The target is a KTSC domain-containing protein from a marine sediment metagenome.

Target sequence: MAKFVPVVSAAMTAIKFERETGRLVVQFGEDSFYEYDGVSNEVVLDVLFADSIGSAFSALVKRGGFAFRKIPAAQA

Starting nanobody, numbered sequentially along its chain: QVQLVESGGGLVQAGGSLRLSCAASGRTDSTYVTGWFRQAPGKEREFVAAILWIFDSTYYADSVKGRFTISRDNAKNTVYLQMNSLKPEDTAVYYCAAARSFGGRKKAGKWDYWGQGTQVTVSS

Co-folded model of the target and the binder:
């Protein structure tokens, strides 16, 4: 099972990535979770190794054309 | 805390191979990424490779792609760097590092734990 990994970012607190499905879950603050579909491992690595995780996430995931939705913490 | 100990450095001819080891001990369950940096004399410490054991993924600097392979043995709490097709430019002290979070992972100042380093010297 994938688990959340903390990140250093102004807005993002943690991420969880399921490599087999491309499911990316992003935590903002304490209780806000967003689920992105079909994100490649390469995109996730580019975000994680960027100088700014927040900026890379915005450019590569948020503006990347992936289907997404806000989800409750229980489904995260 | 986490202790990291590198081994496997040495003198090797160009074109040769070495395998570096990084043995971790202590509270290793709080680290999510292990990586290697290197520092040649008079130069800044530079990123070489990382393994994100939680995602089972690897990431490499462009200068080593295709020549170096990072891997892990969870039973031994050990990360390896297999270095093939070595060049004199690979001569450096190689440092193992680990981090508790992600952010700026190519920058040495963003890693939480460091080993003491192992010397790799590649002769022509």
């Amino acid at each position: 099972m994938a688990k959340f990994v903390p990140v250093v970012s102004a807005a993002m607190t943690a991420i969880k990535f399921e490599r087999e499905t491309g499911r990316l879950v992003v935590q903002f603050g304490e209780d806000s979770f967003y689920e992105y579909d079909g994100v490649s491992n390469e995109v996730v690595l580019d975000v994680l190794f960027a100088d700014s995780i927040g900026s890379a996430f915005s450019a590569l995931v948020k503006r990347g054309g992936f289907a997404f939705r806000k989800i409750p913490a229980a489904q995260a | 805390q986490v202790q990291l100990v590198e081994s496997g450095g040495g003198l090797v001819q160009a074109g040769g191979s070495l395998r570096l080891s990084c043995a971790a001990s202590g509270r290793t369950d709080s680290t999510y990424v292990t990586g290697w940096f290197r520092q040649a004399p008079g130069k800044e410490r530079e990123f070489v490779a990382a393994i994100l054991w939680i995602f089972d993924s690897t990431y490499y600097a462009d200068s080593v792609k295709g020549r170096f392979t990072i891997s892990r043995d969870n039973a031994k709490n050990t990360v390896y760097l297999q270095m093939n097709s070595l060049k004199p430019e690979d001569t450096a002290v190689y440092y193992c590092a680990a981090a508790r979070s992600f952010g700026g992972r190519k920058k040495a100042g963003k890693w939480d734990y460091w080993g003491q380093g192992t010397q790799v010297t590649v002769s022509s």

All structures and outcomes here are computed predictions, and none has been checked by experiment.

Problem: What does S57Y do in the binder's CDR2?

Solution: It ranks worse. Ser57 hydrogen-bonds to the target's Arg19 and Asn41 and rests against Leu45. Tyrosine keeps the Asn41 bond and reaches Phe17, but only packs against Arg19. The binder's Leu52 and Phe55 also lose hydrophobic contacts, suggesting that the ring crowds its neighbours.

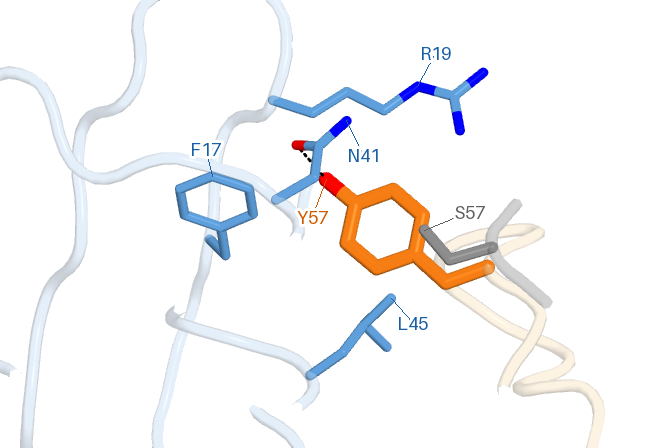
S57Y beside the target's Phe17, Arg19, Asn41 and Leu45, with the old side chain gray, the new one orange and target residues blue. These views use one predicted model apiece and draw its polar contacts as dashes; a bond that most other predictions lack is treated as absent in the text.

Problem: How do F55I and Y59I in CDR2 fare with G103F in CDR3?

Solution: The trio ranks worse. It removes the rings of Phe55, which lies against the target's Ile15, Phe17 and Leu48, and Tyr59, which covers Leu45 and Phe49. It also adds bulk at a glycine that only grazes the target. No reliable pose emerges, leaving the cause open.

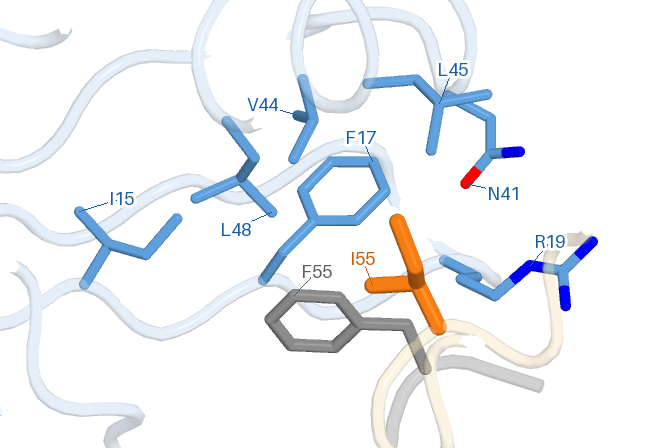
F55I with target residues including Ile15, Phe17 and Leu48.

Problem: What happens when I54L and F102W accompany S57Y?

Solution: This design also ranks worse. In the running best, Ile54 touches the target's Lys3 and Val5, while Phe102 sits against Val5 and Leu48. The variant's placement is too uncertain to read, and since S57Y loses ground alone, the other substitutions cannot be judged.

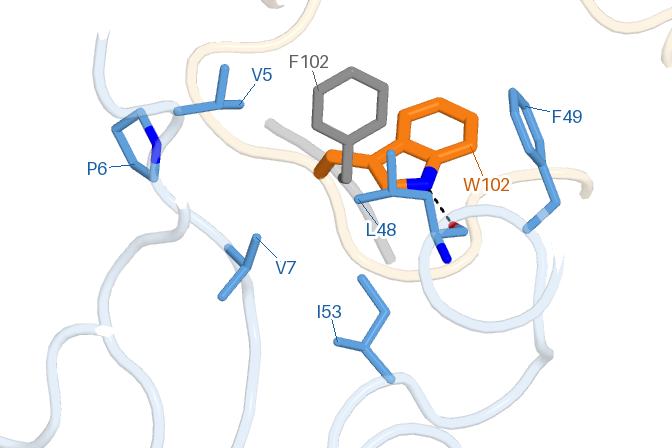
F102W with the target's Val5, Pro6, Leu48 and Phe49.

Problem: What about Y32R, D56S and G103R, one in each CDR?

Solution: Together they rank far worse. Tyr32 normally rests on the target's Val5 and Pro6, and Asp56 makes a backbone hydrogen bond to Arg19. Both arginines bring charge toward hydrophobic surface, a plausible cost, but there is no trustworthy pose to confirm it.

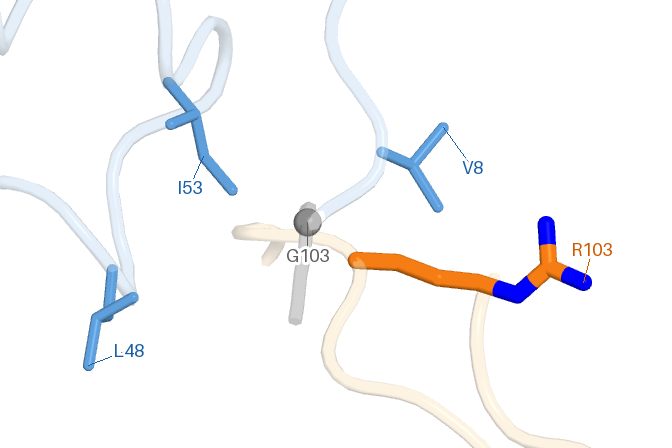
G103R near the target's Val8, Leu48 and Ile53.

Problem: How does F102E in CDR3 compare?

Solution: Glutamate ranks worse. Like phenylalanine, it contacts the target's Val5 and Leu48 and makes backbone hydrogen bonds with Pro6 and Val8, though the binder's Ile54 slips off Lys3. A carboxylate probably pays for shedding water among these nonpolar side chains, even with the backbone pairing intact.

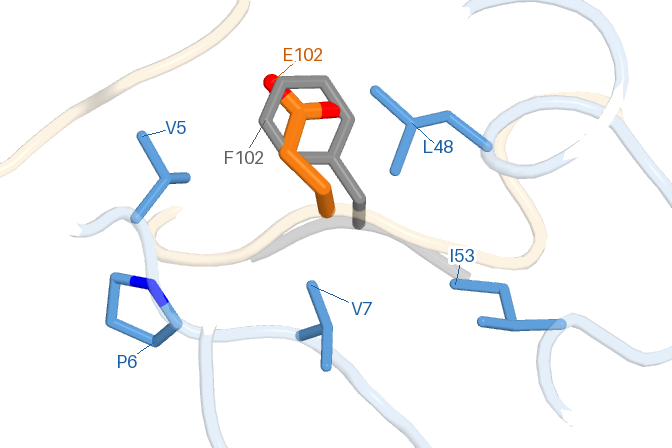
F102E with the target's Val5, Pro6 and Leu48.

Problem: What is the effect of R105Y, further along CDR3?

Solution: The ranking stays about level. Tyrosine lies against the target's Phe49 just as arginine does, and the binder's Phe102 picks up Val7 and Ile15. Extra contacts bring no clear benefit here, so the starting design remains the running best.

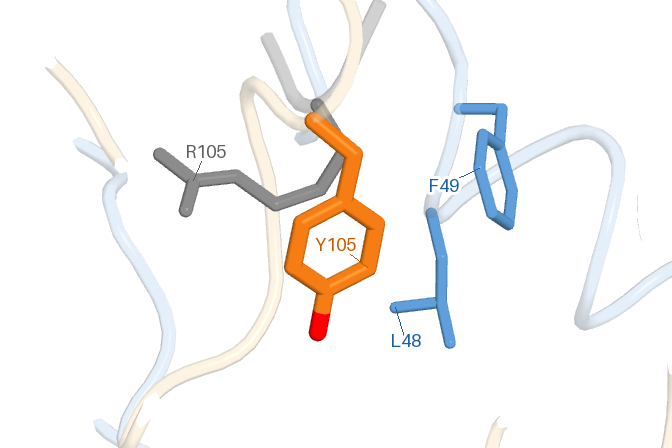
R105Y beside the target's Leu48 and Phe49.

Problem: What does Y32D do in CDR1?

Solution: It ranks worse. The ring that covers the target's Val5 and Pro6 gives way to a short, charged side chain, and the complex can no longer be modelled with confidence. Losing that nonpolar cover is a likely reason.

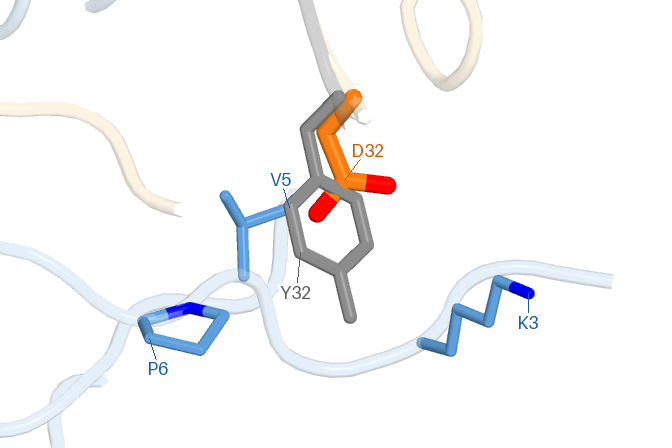
Y32D near the target's Lys3, Val5 and Pro6.

Problem: How does T58A in CDR2 fare?

Solution: It ranks about the same and is not kept. Threonine and alanine both merely brush the target's Leu45, so this side chain seems to contribute little. The binder's Ile54 loses its contact with Lys3 at no evident cost.

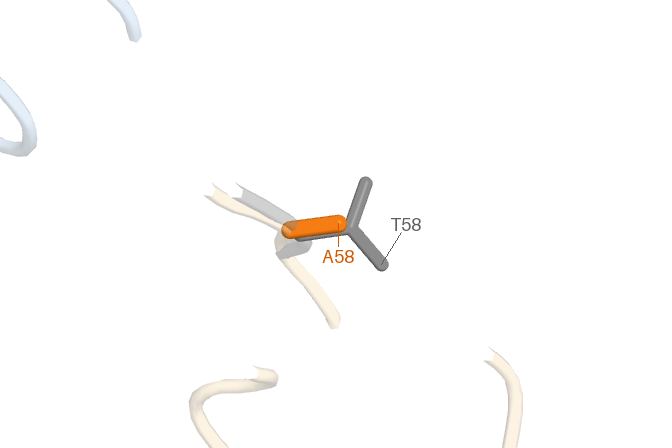
T58A, with no target residue close enough to draw.

Problem: What happens with R105L?

Solution: Leucine ranks far better and enters the running best. It leans on the target's Phe49, as arginine and tyrosine do, so the contacts alone do not explain the gain. A compact, nonpolar side chain may fit that ring more comfortably than a long charged one or a bulky aromatic.

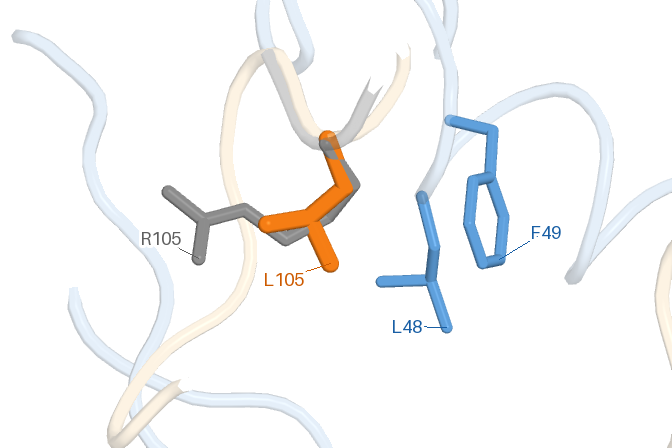
R105L beside the target's Leu48 and Phe49.

Problem: What comes of combining Y32L, G104P and L105I?

Solution: The combination ranks far worse and yields no dependable pose. The binder's Gly104 had a backbone hydrogen bond with the target's Ala50, and proline both stiffens the loop and lacks an amide hydrogen. However, Tyr32 on Val5 and Pro6 and Leu105 on Phe49 are replaced too, so any of these could matter.

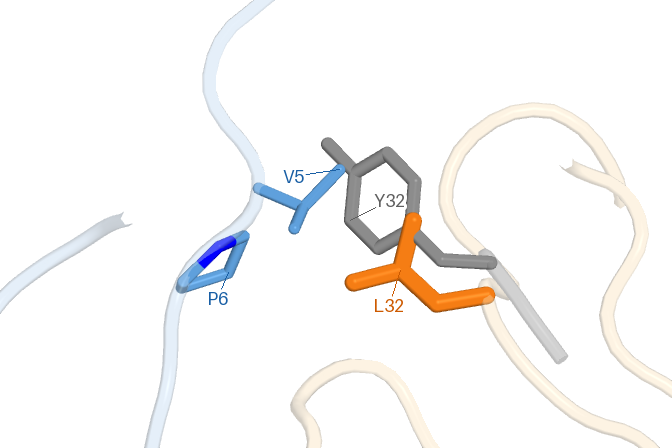
Y32L near the target's Val5 and Pro6.

Problem: What does I54V do in CDR2?

Solution: It ranks better and is carried forward. Valine, one carbon smaller, keeps isoleucine's contacts with the target's Lys3 and Val5, while the binder's Gly104 loses its bond to the target's Ala50. Nothing in these contacts accounts for the improvement.

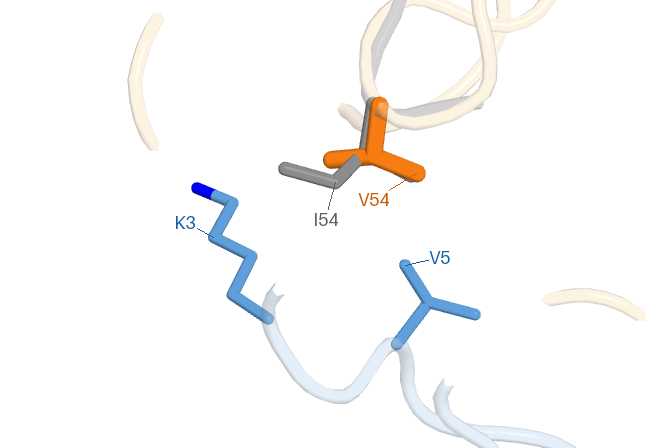
I54V beside the target's Lys3 and Val5.

Problem: How does F55T fare next door?

Solution: The ranking hardly moves, and the running best stands. Threonine gives up phenylalanine's packing on the target's Ile15, Phe17 and Leu48, and takes over the backbone hydrogen bond to Arg19 from the binder's Asp56. Despite its hydrophobic surroundings, the ring appears dispensable.

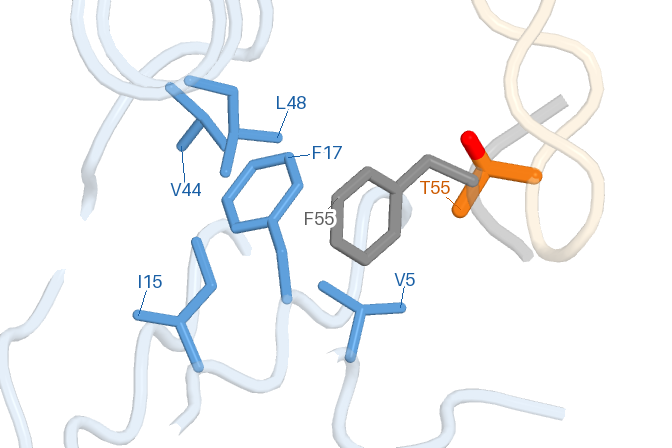
F55T with target residues including Ile15, Phe17 and Leu48.

Problem: What if F55T comes with F102Y and K107R in CDR3?

Solution: This set ranks better, and all three are adopted. Thr55 again bonds to the target's Arg19. Tyr102 retains the backbone pairing and the packing on Val5 and Leu48, though it leaves Phe49. Arg107 forms a salt bridge with Asp51, which lysine scarcely reached. F55T was neutral alone, so the CDR3 changes may be responsible, but their shares cannot be separated.

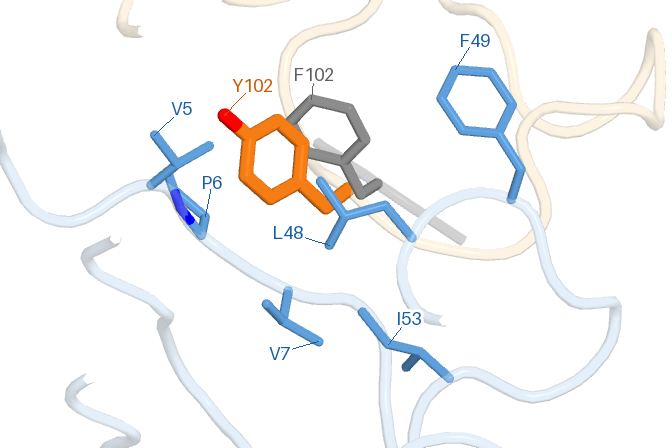
F102Y with the target's Val5, Pro6, Leu48 and Phe49.

Problem: How do T55F, Y59I and L105I perform together?

Solution: They rank far worse. Phe55 regains the target's Phe17 and Leu48, but Ile59 loses tyrosine's contact with Leu45. Ile105 still meets Phe49, although branching nearer the backbone may alter the fit. The binder's Ala50 also leaves Phe49, and Ser57 loses its bond to Asn41. Since position 55 tolerated either residue earlier, suspicion falls on the isoleucines, without singling one out.

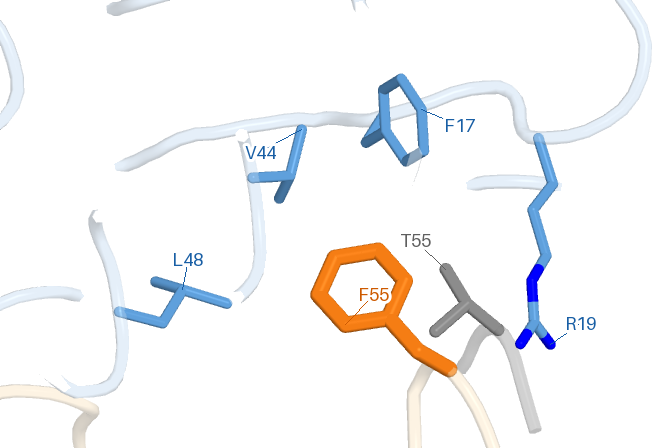
T55F with the target's Phe17, Arg19, Val44 and Leu48.

Problem: What follows from W53L in CDR2 with R107K and W111Y in CDR3?

Solution: The design ranks better and becomes the running best. Binder positions 53 and 111 make no lasting target contact before or after. Lys107 trades the salt bridge for packing on the target's Asp51 and a hydrogen bond to its backbone. Gly104 and Leu105 gain backbone bonds with Leu48, against which Leu105 now also packs. CDR3 may be settling more closely, though no single substitution can take the credit.

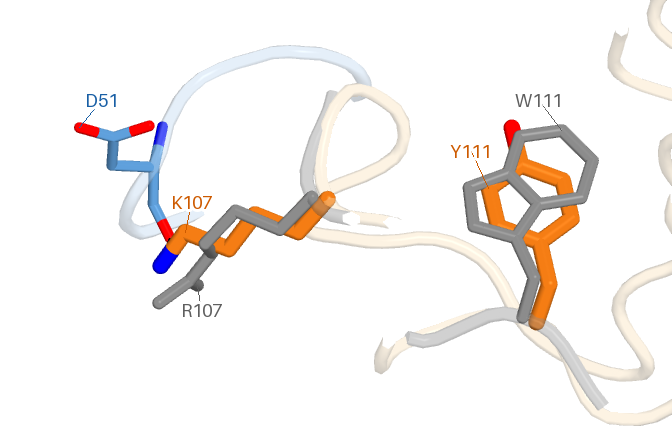
R107K and W111Y, with the target's Asp51.

Problem: What do S57G, S101A and Y102I do together?

Solution: They rank far worse. Gly57 loses serine's bond to the target's Asn41 and most of its contact with Leu45. Ala101 stays on Pro6, while Ile102 keeps Val5 and Leu48 but swaps Ile15 for Ile53. The binder's Phe47 and Leu52 also come away from Phe49 and Leu45, respectively. A looser hold on that helix may explain the drop.

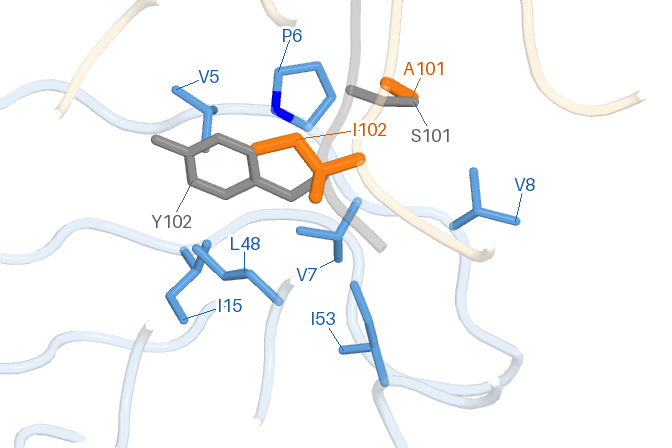
Y102I and S101A with target residues including Val5, Pro6, Ile15 and Leu48.

Problem: How does Y32K compare?

Solution: Lysine ranks far worse. Tyr32 spans the target's Lys3, Val5 and Pro6, whereas Lys32 holds no stable contact, perhaps partly through repulsion from Lys3. The binder's Val54, Thr55 and Ser57 lose interactions with Lys3, Arg19 and Asn41. New ones, including Tyr59 bonding to Asp46, do not compensate.

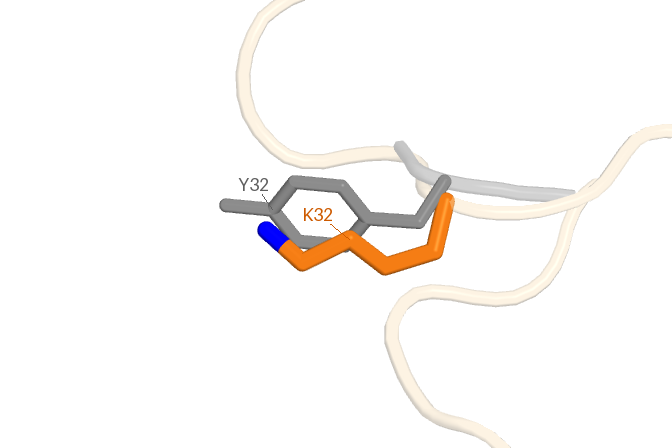
Y32K, with the old binder laid onto the new pose and no target residue close enough to draw.

The best design overall comes from round 15 and carries W53L, I54V, F55T, F102Y, R105L and W111Y. It ranks far better than the start, and its interface is predicted with confidence.

Final sequence: QVQLVESGGGLVQAGGSLRLSCAASGRTDSTYVTGWFRQAPGKEREFVAAILLVTDSTYYADSVKGRFTISRDNAKNTVYLQMNSLKPEDTAVYYCAAARSYGGLKKAGKYDYWGQGTQVTVSS

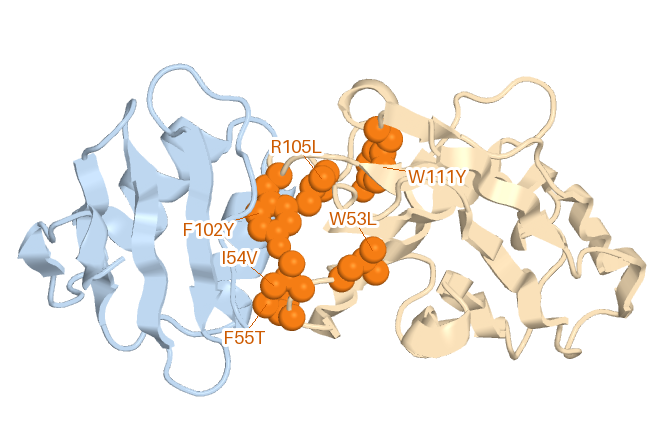
The final complex, with the target pale blue, the binder pale orange and side chains that differ from the start as orange spheres.

The predictions favor a binder that covers the target's hydrophobic helix at Leu45, Leu48 and Phe49. The binder's Phe47, Ala50, Leu52, Tyr59, Leu105 and Lys106 surround Phe49, and leucine at 105 gives the clearest gain from a single substitution. Near the target's Val5 and Pro6, they favor tyrosine at binder position 32 and phenylalanine or tyrosine at 102, with the CDR3 backbone available for hydrogen bonds.

Around the edges, the preferred design has a compact valine at 54 and a small, polar serine at 57 that bonds to the target's Asn41. Position 55 accepts threonine or phenylalanine, and either lysine or arginine at 107 can engage the target's Asp51.

The predictions argue against a charged residue at 32, glutamate at 102 and a bulky ring at 57. Isoleucine at 59 or 105, proline at 104 and large side chains at 103 also warrant caution, though they appear only in combinations that rank worse.